# A helical minibinder against an invasion associated locus B protein

The starting design is a 65-residue minibinder that lays its third helix across the strands of its target, an invasion associated locus B family protein from Xanthobacter. Every structure and outcome here reflects a computed view of the interface, and none is a laboratory measurement.

Target sequence: MLRPALAVATLLALAAPAAAQQKMIWHMQEYDDSAALVFGVPETEEVTIFFLCKPGTPGLTVQSVIGSKGLEKDADTRLILTAGSIKKSFAGKGIPNEESGSVDVEAPAQLADLKALAKAGGTLTIEVKGAKRGVSLSGIAPVAAKFEAACAKPKS

Starting design: VSEEVVRESLERITRSPQARSSAFRFMFALRLLKVYLRVEGEFTEEEIDEIAERAFRLFEREYLQ

Predicted structure:
Amino acid sequence: MLRPALAVATLLALAAPAAAQQKMIWHMQEYDDSAALVFGVPETEEVTIFFLCKPGTPGLTVQSVIGSKGLEKDADTRLILTAGSIKKSFAGKGIPNEESGSVDVEAPAQLADLKALAKAGGTLTIEVKGAKRGVSLSGIAPVAAKFEAACAKPKS
Amino acid sequence: VSEEVVRESLERITRSPQARSSAFRFMFALRLLKVYLRVEGEFTEEEIDEIAERAFRLFEREYLQ
Repeated sequence: MLRPALAVATLLALAAPAAAQQKMIWHMQEYDDSAALVFGVPETEEVTIFFLCKPGTPGLTVQSVIGSKGLEKDADTRLILTAGSIKKSFAGKGIPNEESGSVDVEAPAQLADLKALAKAGGTLTIEVKGAKRGVSLSGIAPVAAKFEAACAKPKS
Repeated sequence: VSEEVVRESLERITRSPQARSSAFRFMFALRLLKVYLRVEGEFTEEEIDEIAERAFRLFEREYLQ
């Protein structure tokens, strides 16, 4: 983004992100019958990873865009999340992402795994097929608590 | 997939004012709906993709012009 497009930057709207403009943060979204804990730019499609629950259904679903290149639809793969000494591996599958033309990883997960990673803090490393990306866990604790409360609501 | 199912999916998302305030927000909410539908297991993957595509086209027609 920075130069080729931007050098002309003028240039093709190559705004280097001012820290305030496109900061990714942990936030949650809650709907009538589901909730999501999301790392991304609020109110946009820029999402790196999210966890979704449906109250009344055990477990979580996690989806990550990391490693989508080279992953085929329905391919079995591992999603590996690491924070501090906590390392969790999830049996996932490739899910097509029509907006990007790539394939995301989606896997079942457990609330206990999320809580362990969040408690470890620091950097969450997301790994798929050897591709890695780190995201900050800063700010996750209060949002994860709200997410857990939403997941605990009785099924409507 | 029936029109009733597609309409209910659109309504589920658009009850949120934020989800219908832009195409970007609607698309993320739709991505969450697809996860929700996969967990429910009522529809095949092809049917879920059809629901999402048709719901977005209704959204474009009715909310974005």

Along helix 3, binder Phe28, Leu32 and Val35 cover a largely nonpolar patch that includes target Tyr31, Val38, Val47, Phe50 and Leu52. Charged pairs surround it. Binder Arg25, Arg31 and Arg38 form salt bridges with target Glu43, Asp104 and Glu106, respectively, and binder Glu40 pairs with target Lys54. From helix 1, binder Arg12 and Arg15 reach Asp33 and Asp32 in a target loop.

## Helix 3 and the target's strands

In the first step, the sequence containing Y36L is predicted to bind more tightly than the start. The tyrosine, on helix 3, hydrogen-bonds to target Asp33 and rests against Lys54. Leucine gives up that hydrogen bond, stays beside Lys54 and meets target Ser34 and Leu52, plausibly extending the nonpolar contact along the helix. Elsewhere, binder Arg15 settles against target Asp32 and binder Phe24 reaches target Leu12, although binder Arg12 now lies near the like charge of Lys54. This variant becomes the incumbent, the design on which further changes are made.

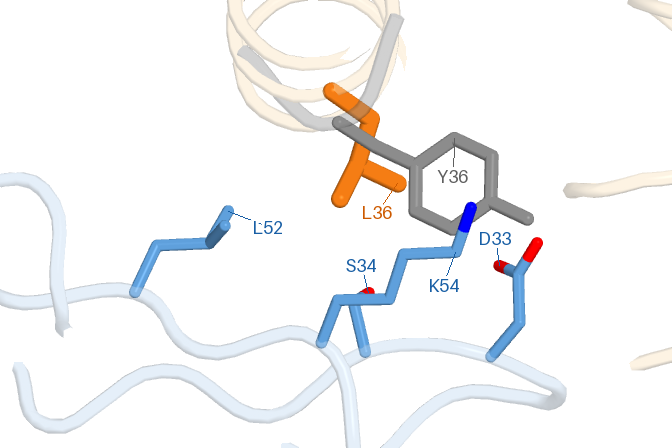
Y36L beside target Asp33, Ser34, Leu52 and Lys54, with the old side chain gray, the new one orange and the target's residues blue. Dashes in these pictures mark polar contacts in a single prediction; the text counts only contacts that most of the models share.

Given R12E/F28Y, predicted binding drops sharply, and the binder can no longer be placed with confidence. The first change puts an acid where binder Arg12 pairs with target Asp33. The second adds a hydroxyl to a ring lodged among target Gln29, Val38, Val47 and Phe50. Either charge repulsion or the burial of a polar group could be costly, but this step cannot separate them.

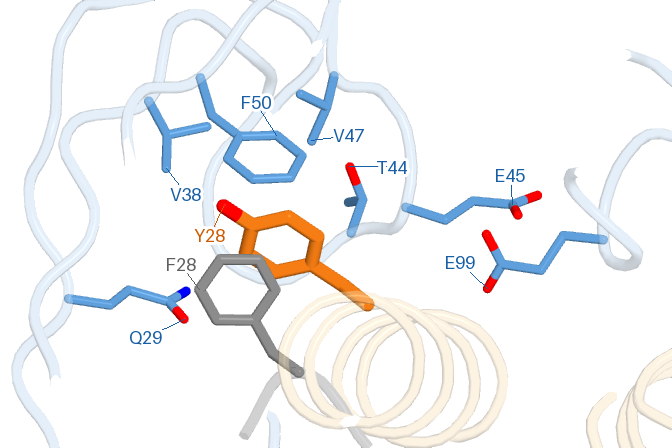
F28Y among target Gln29, Val38, Glu45, Val47 and Phe50.

The thing to know about R31I is that it greatly weakens the modelled interaction. Binder Arg31 lies against target Phe50, hydrogen-bonds to Gln63 and pairs with Asp104. Isoleucine is short, branched and incapable of either polar interaction. Lost reach and charge are a reasonable explanation, though the variant yields no reliable pose to inspect.

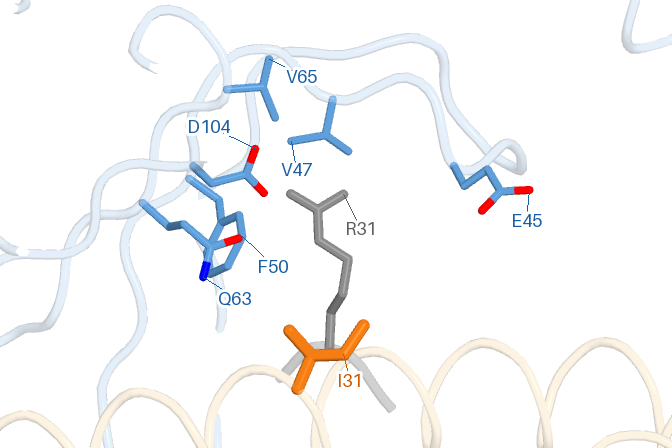
R31I laid onto the incumbent's pose, near target Phe50, Gln63 and Asp104.

The R38F variant is expected to be a far weaker binder than the incumbent. Binder Arg38 leans on target Ile95 and forms a salt bridge with Glu106. A phenyl ring could in principle supply nonpolar contact, but it offers the carboxylate no opposite charge. Where this variant would sit remains uncertain.

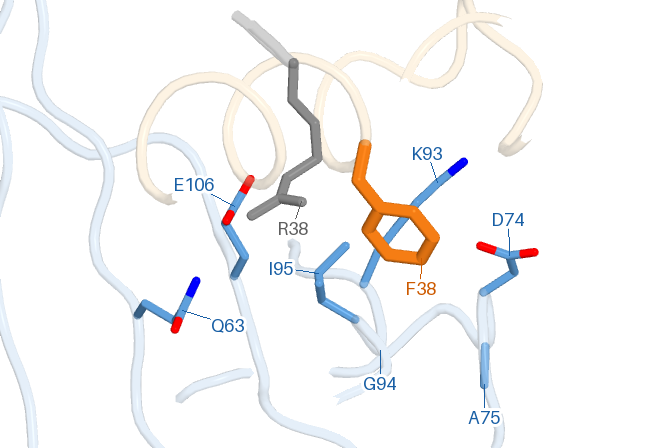
R38F laid onto the incumbent's pose, near target Gln63, Ile95 and Glu106.

The sequence containing R38G is also computed to bind much more loosely, again without a settled placement. Glycine removes the side chain that reaches target Ile95 and Glu106, and it may loosen the helix. Since a large ring and no side chain at all both fare badly, arginine's charge and length probably matter more than bulk.

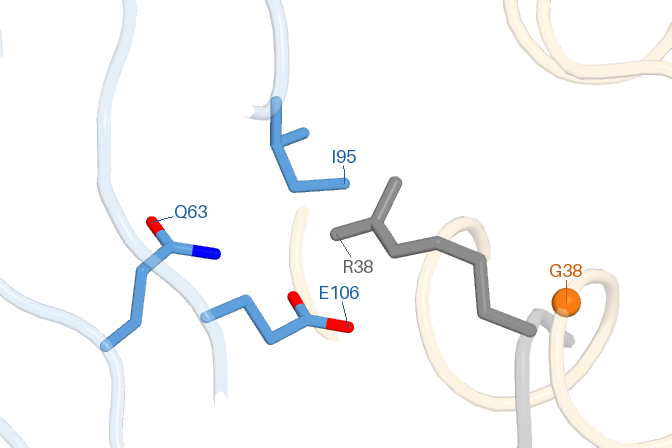
R38G laid onto the incumbent's pose, with target Gln63, Ile95 and Glu106.

## Beside the target's acidic loops

With R25A, predicted binding rises. Binder Arg25, early in helix 3, forms a salt bridge with target Glu43, whereas alanine simply touches that residue. The contacts do not explain the gain. An exposed salt bridge may be worth little here, and alanine favors a helix and has no long side chain to immobilize. The incumbent now carries Y36L/R25A.

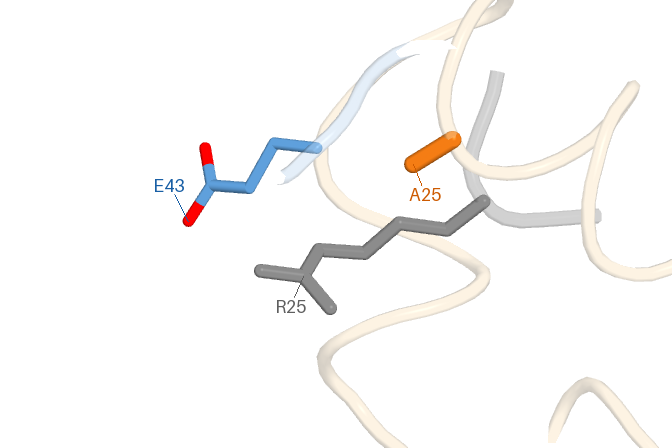
R25A beside target Glu43.

F28M leaves the computed interaction about where it is. In the incumbent, binder Phe28 contacts target Gln29, Val38, Glu45, Val47 and Phe50. Methionine keeps Val38, Glu45 and Val47, suggesting that a flexible nonpolar chain can do much of the ring's work. Binder Ala25 loses target Glu43, and binder Leu36 trades target Leu52 for Asp33. The incumbent retains phenylalanine.

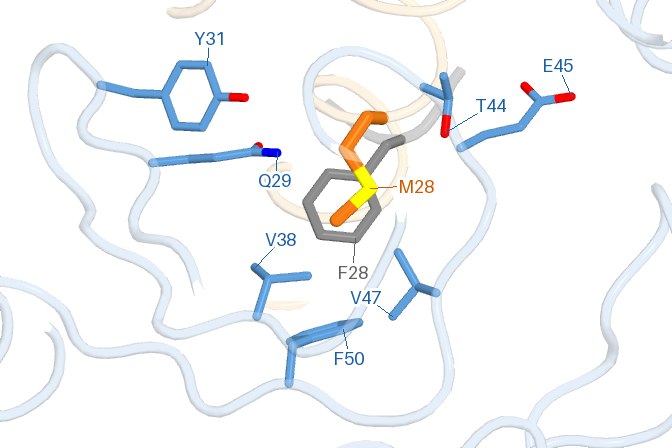
F28M among target Gln29, Val38, Glu45, Val47 and Phe50.

The R12Y variant is a weaker predicted binder than the incumbent. Tyrosine lies against target Tyr31 and hydrogen-bonds to Asp33 and Ser34, in place of arginine's salt bridge to Asp33. The like-charge approaches of binder Arg12 to target Lys54 and binder Glu40 to target Asp33 disappear too. These apparent benefits fall short, which suggests that a positive charge is valuable at this point on helix 1.

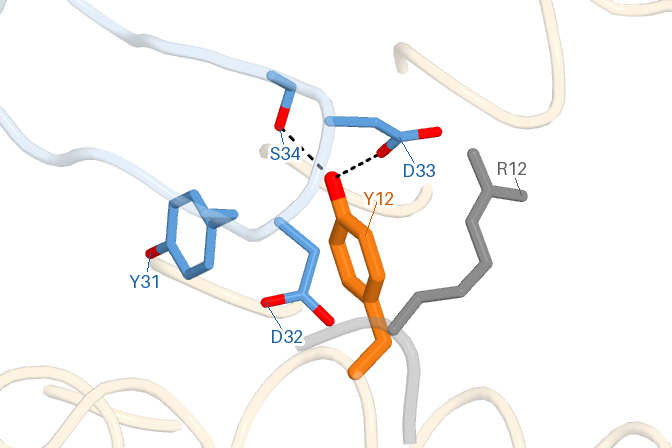
R12Y beside target Tyr31, Asp32, Asp33 and Ser34.

## The flanking helices and the edges of the site

The sequence containing E45V is modelled as binding far more loosely, with no dependable pose. The binder's own Glu45, on helix 4, sits near target Asp74, so removing its charge might have relieved repulsion. That contact cannot account for the result. Valine is a poor helix former, and the cost may lie within the binder's fold.

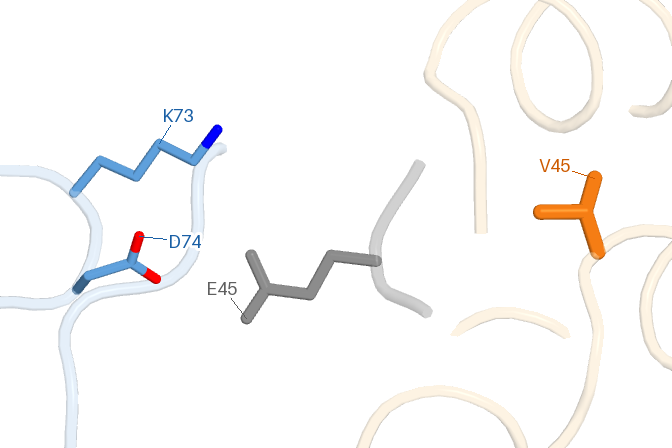
Binder change E45V laid onto the incumbent's pose, near target Lys73 and Asp74.

Expected binding, given Q18G/L36P, falls steeply, and the arrangement of the complex becomes uncertain. Binder Gln18 on helix 2 only grazes target Gln29 and Glu30, while binder Leu36 rests against target Ser34, Leu52 and Lys54. Proline lacks the backbone amide hydrogen used in a helix, making it the likelier culprit, but glycine could contribute and neither change is tested alone.

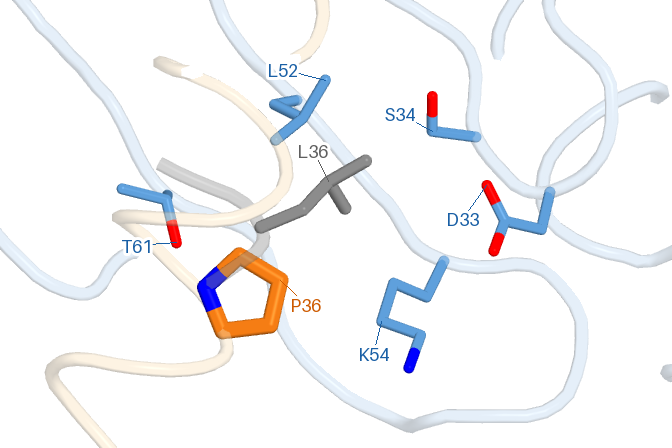
L36P laid onto the incumbent's pose, near target Ser34, Leu52 and Lys54.

The effect of R12H is to weaken the predicted interaction. Histidine is shorter than arginine and mostly neutral, and it merely brushes target Asp33 where arginine forms a salt bridge. Binder Leu36 also loses target Lys54, while binder Glu40 is no longer close to Asp33. As with tyrosine, the missing charge pair is a likely cause.

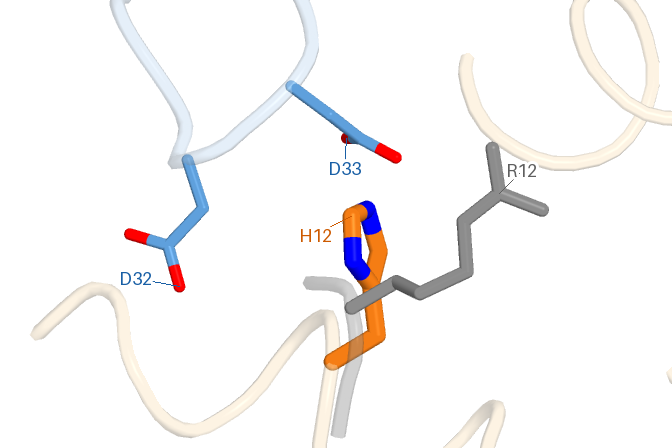
R12H beside target Asp32 and Asp33.

The R31D variant is computed to be a much weaker binder than the incumbent and cannot be positioned reliably. By this stage, binder Arg31 makes steady contact only with target Phe50, so a broken salt bridge is not the evident cause. Aspartate lacks arginine's long aliphatic stretch and brings negative charge toward an acidic surface. Together with the isoleucine result, this suggests a preference for a long, positive side chain.

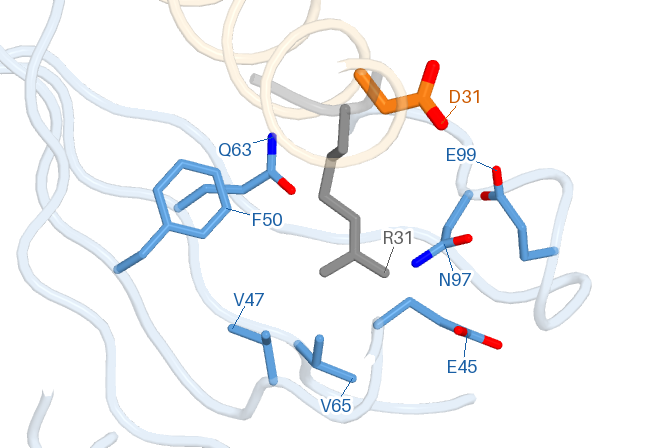
R31D laid onto the incumbent's pose, near target Glu45, Phe50, Gln63 and Glu99.

The sequence containing R15M is predicted to hold the target more loosely. Methionine still reaches from helix 1 to target Asp32 but cannot reproduce arginine's salt bridge. Farther away, binder Arg38 fits less closely against target Glu106. Simple contact appears to be a poor substitute for charge pairing at this loop.

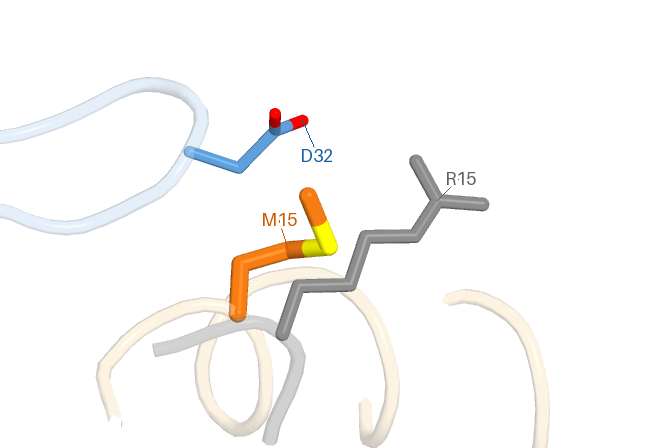
R15M beside target Asp32.

With S22Y, modelled binding drops a long way. Binder Ser22 lies in the loop before helix 3 and makes only glancing contact with target Glu43. Tyrosine finds no consistent partner on the target, and binder Ala29 loses its contact with target Tyr31. The large ring may disturb the loop and thereby alter how the helix is seated.

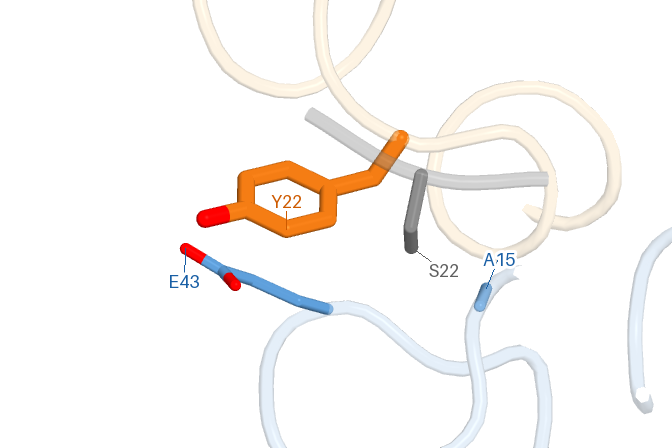
S22Y with target Ala15 and Glu43.

## Around the target's Tyr31

What A29I does is weaken the computed interaction. Both alanine and isoleucine touch target Tyr31 from helix 3, so the extra bulk brings no new partner, and binder Arg38 again loses its close fit against target Glu106. A branched side chain may be awkward in this space, shifting the helix slightly. Alanine stays.

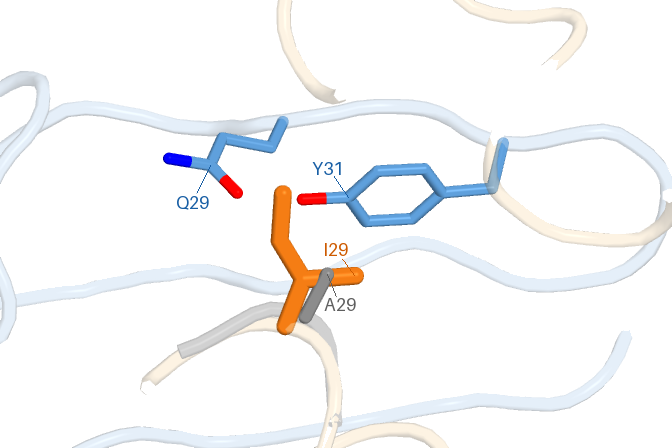
A29I beside target Gln29 and Tyr31.

The S16A/F24S variant is a stronger predicted binder than the incumbent. At binder loop position 16, alanine preserves serine's contact with target Tyr31. On helix 3, binder Phe24 lies against target Leu11, Thr44 and Glu45; serine keeps Thr44 and hydrogen-bonds to the backbone of Glu45. Binder Gln18 now touches target Glu43 and binder Ser21 hydrogen-bonds to it, while binder Leu36 loses target Lys54. A small polar residue may let the acidic loop approach more closely, but the credit belongs to the pair. Both changes join Y36L/R25A in the incumbent.

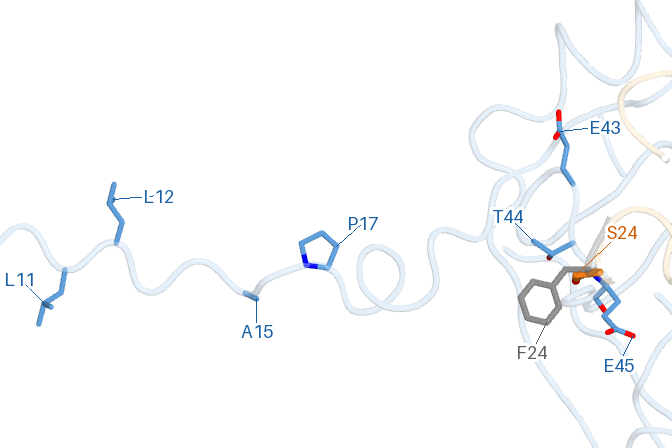
F24S with target Leu11, Glu43, Thr44 and Glu45.

The sequence containing L32D is expected to bind far more loosely. Binder Leu32 occupies the middle of the nonpolar patch, against target Tyr31, Ala36, Phe50 and Leu52. Aspartate keeps only Tyr31 and Leu52, and stripping water from its charge is probably expensive. Binder Gln18 and Ser21 also lose target Glu43, and binder Ser24 loses target Thr44. New contacts from binder Phe28 to target Gln29 and binder Leu36 to target Asp33 do not compensate.

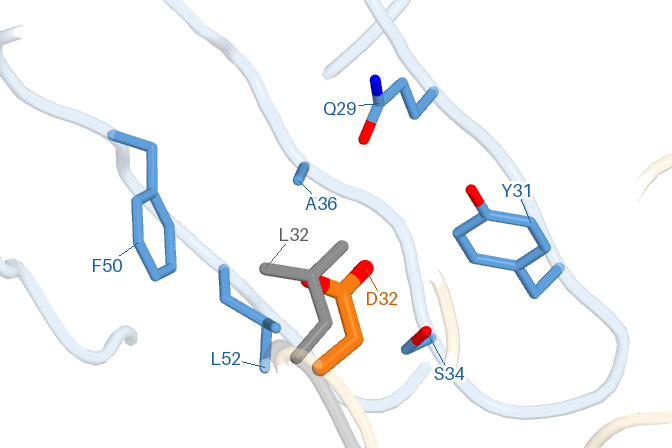
L32D among target Tyr31, Ala36, Phe50 and Leu52.

Given L32F, predicted binding stays about level. Phenylalanine keeps all of leucine's partners and adds target Ser34 and Ala35. Backbone hydrogen bonds appear between binder Arg12 and target Asp32 and between binder Ser24 and target Glu45. Binder Ile13 reaches target Tyr31, while binder Gln18 loses its hydrogen bond to the backbone of target Glu30. The patch seems to accommodate a ring without rewarding it, and the incumbent keeps leucine.

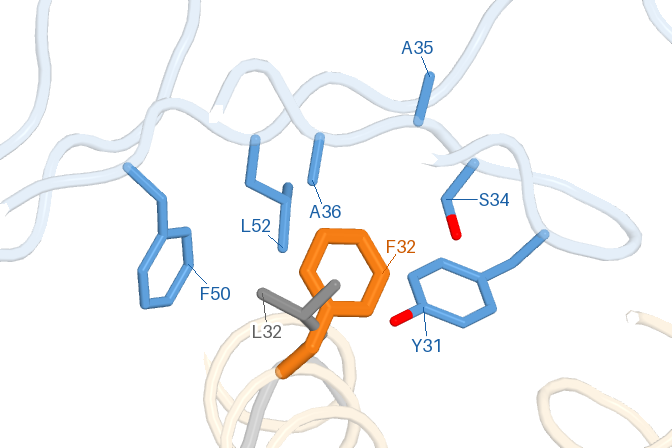
L32F among target Tyr31, Ser34, Ala35, Ala36, Phe50 and Leu52.

## The interface as a whole

The best design overall carries S16A/F24S/R25A/Y36L. It is predicted to bind far better than the start, and its interface is modelled with confidence.

Final design: VSEEVVRESLERITRAPQARSSASAFMFALRLLKVLLRVEGEFTEEEIDEIAERAFRLFEREYLQ

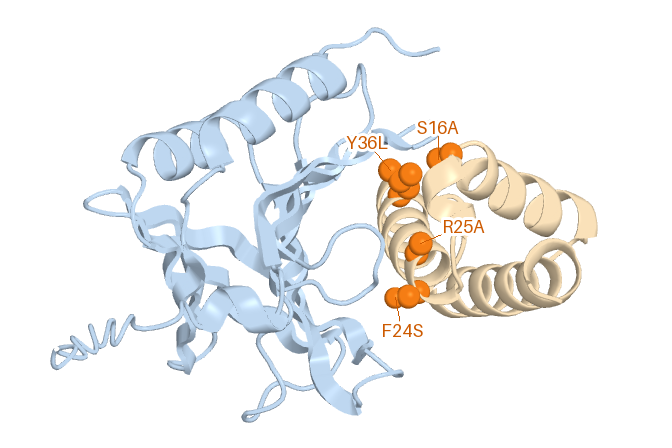
The final complex, with the target pale blue, the binder pale orange and the side chains that differ from the start as orange spheres.

The predictions favor an intact helix that presents nonpolar side chains to the target's strands. Binder position 28 accepts phenylalanine or methionine beside target Val38 and Val47, and position 32 accepts leucine or phenylalanine over target Phe50 and Leu52. Binder Val35, though never varied, continues this face, and at position 36 leucine is preferred to tyrosine. Position 29 does better with alanine than isoleucine against target Tyr31.

Around that core, the predictions favor arginine at binder positions 12, 15 and 38, opposite target Asp33, Asp32 and Glu106, and at position 31 over target Phe50. The target loop from Glu43 to Glu45 appears to suit smaller partners: alanine at binder position 25, despite the lost salt bridge, and serine at 24, at least together with alanine at 16.

The changes to avoid on this evidence are acids at binder positions 31 and 32, loss of the favored arginines, a bulky ring at loop position 22, valine at position 45 and, probably, proline within helix 3.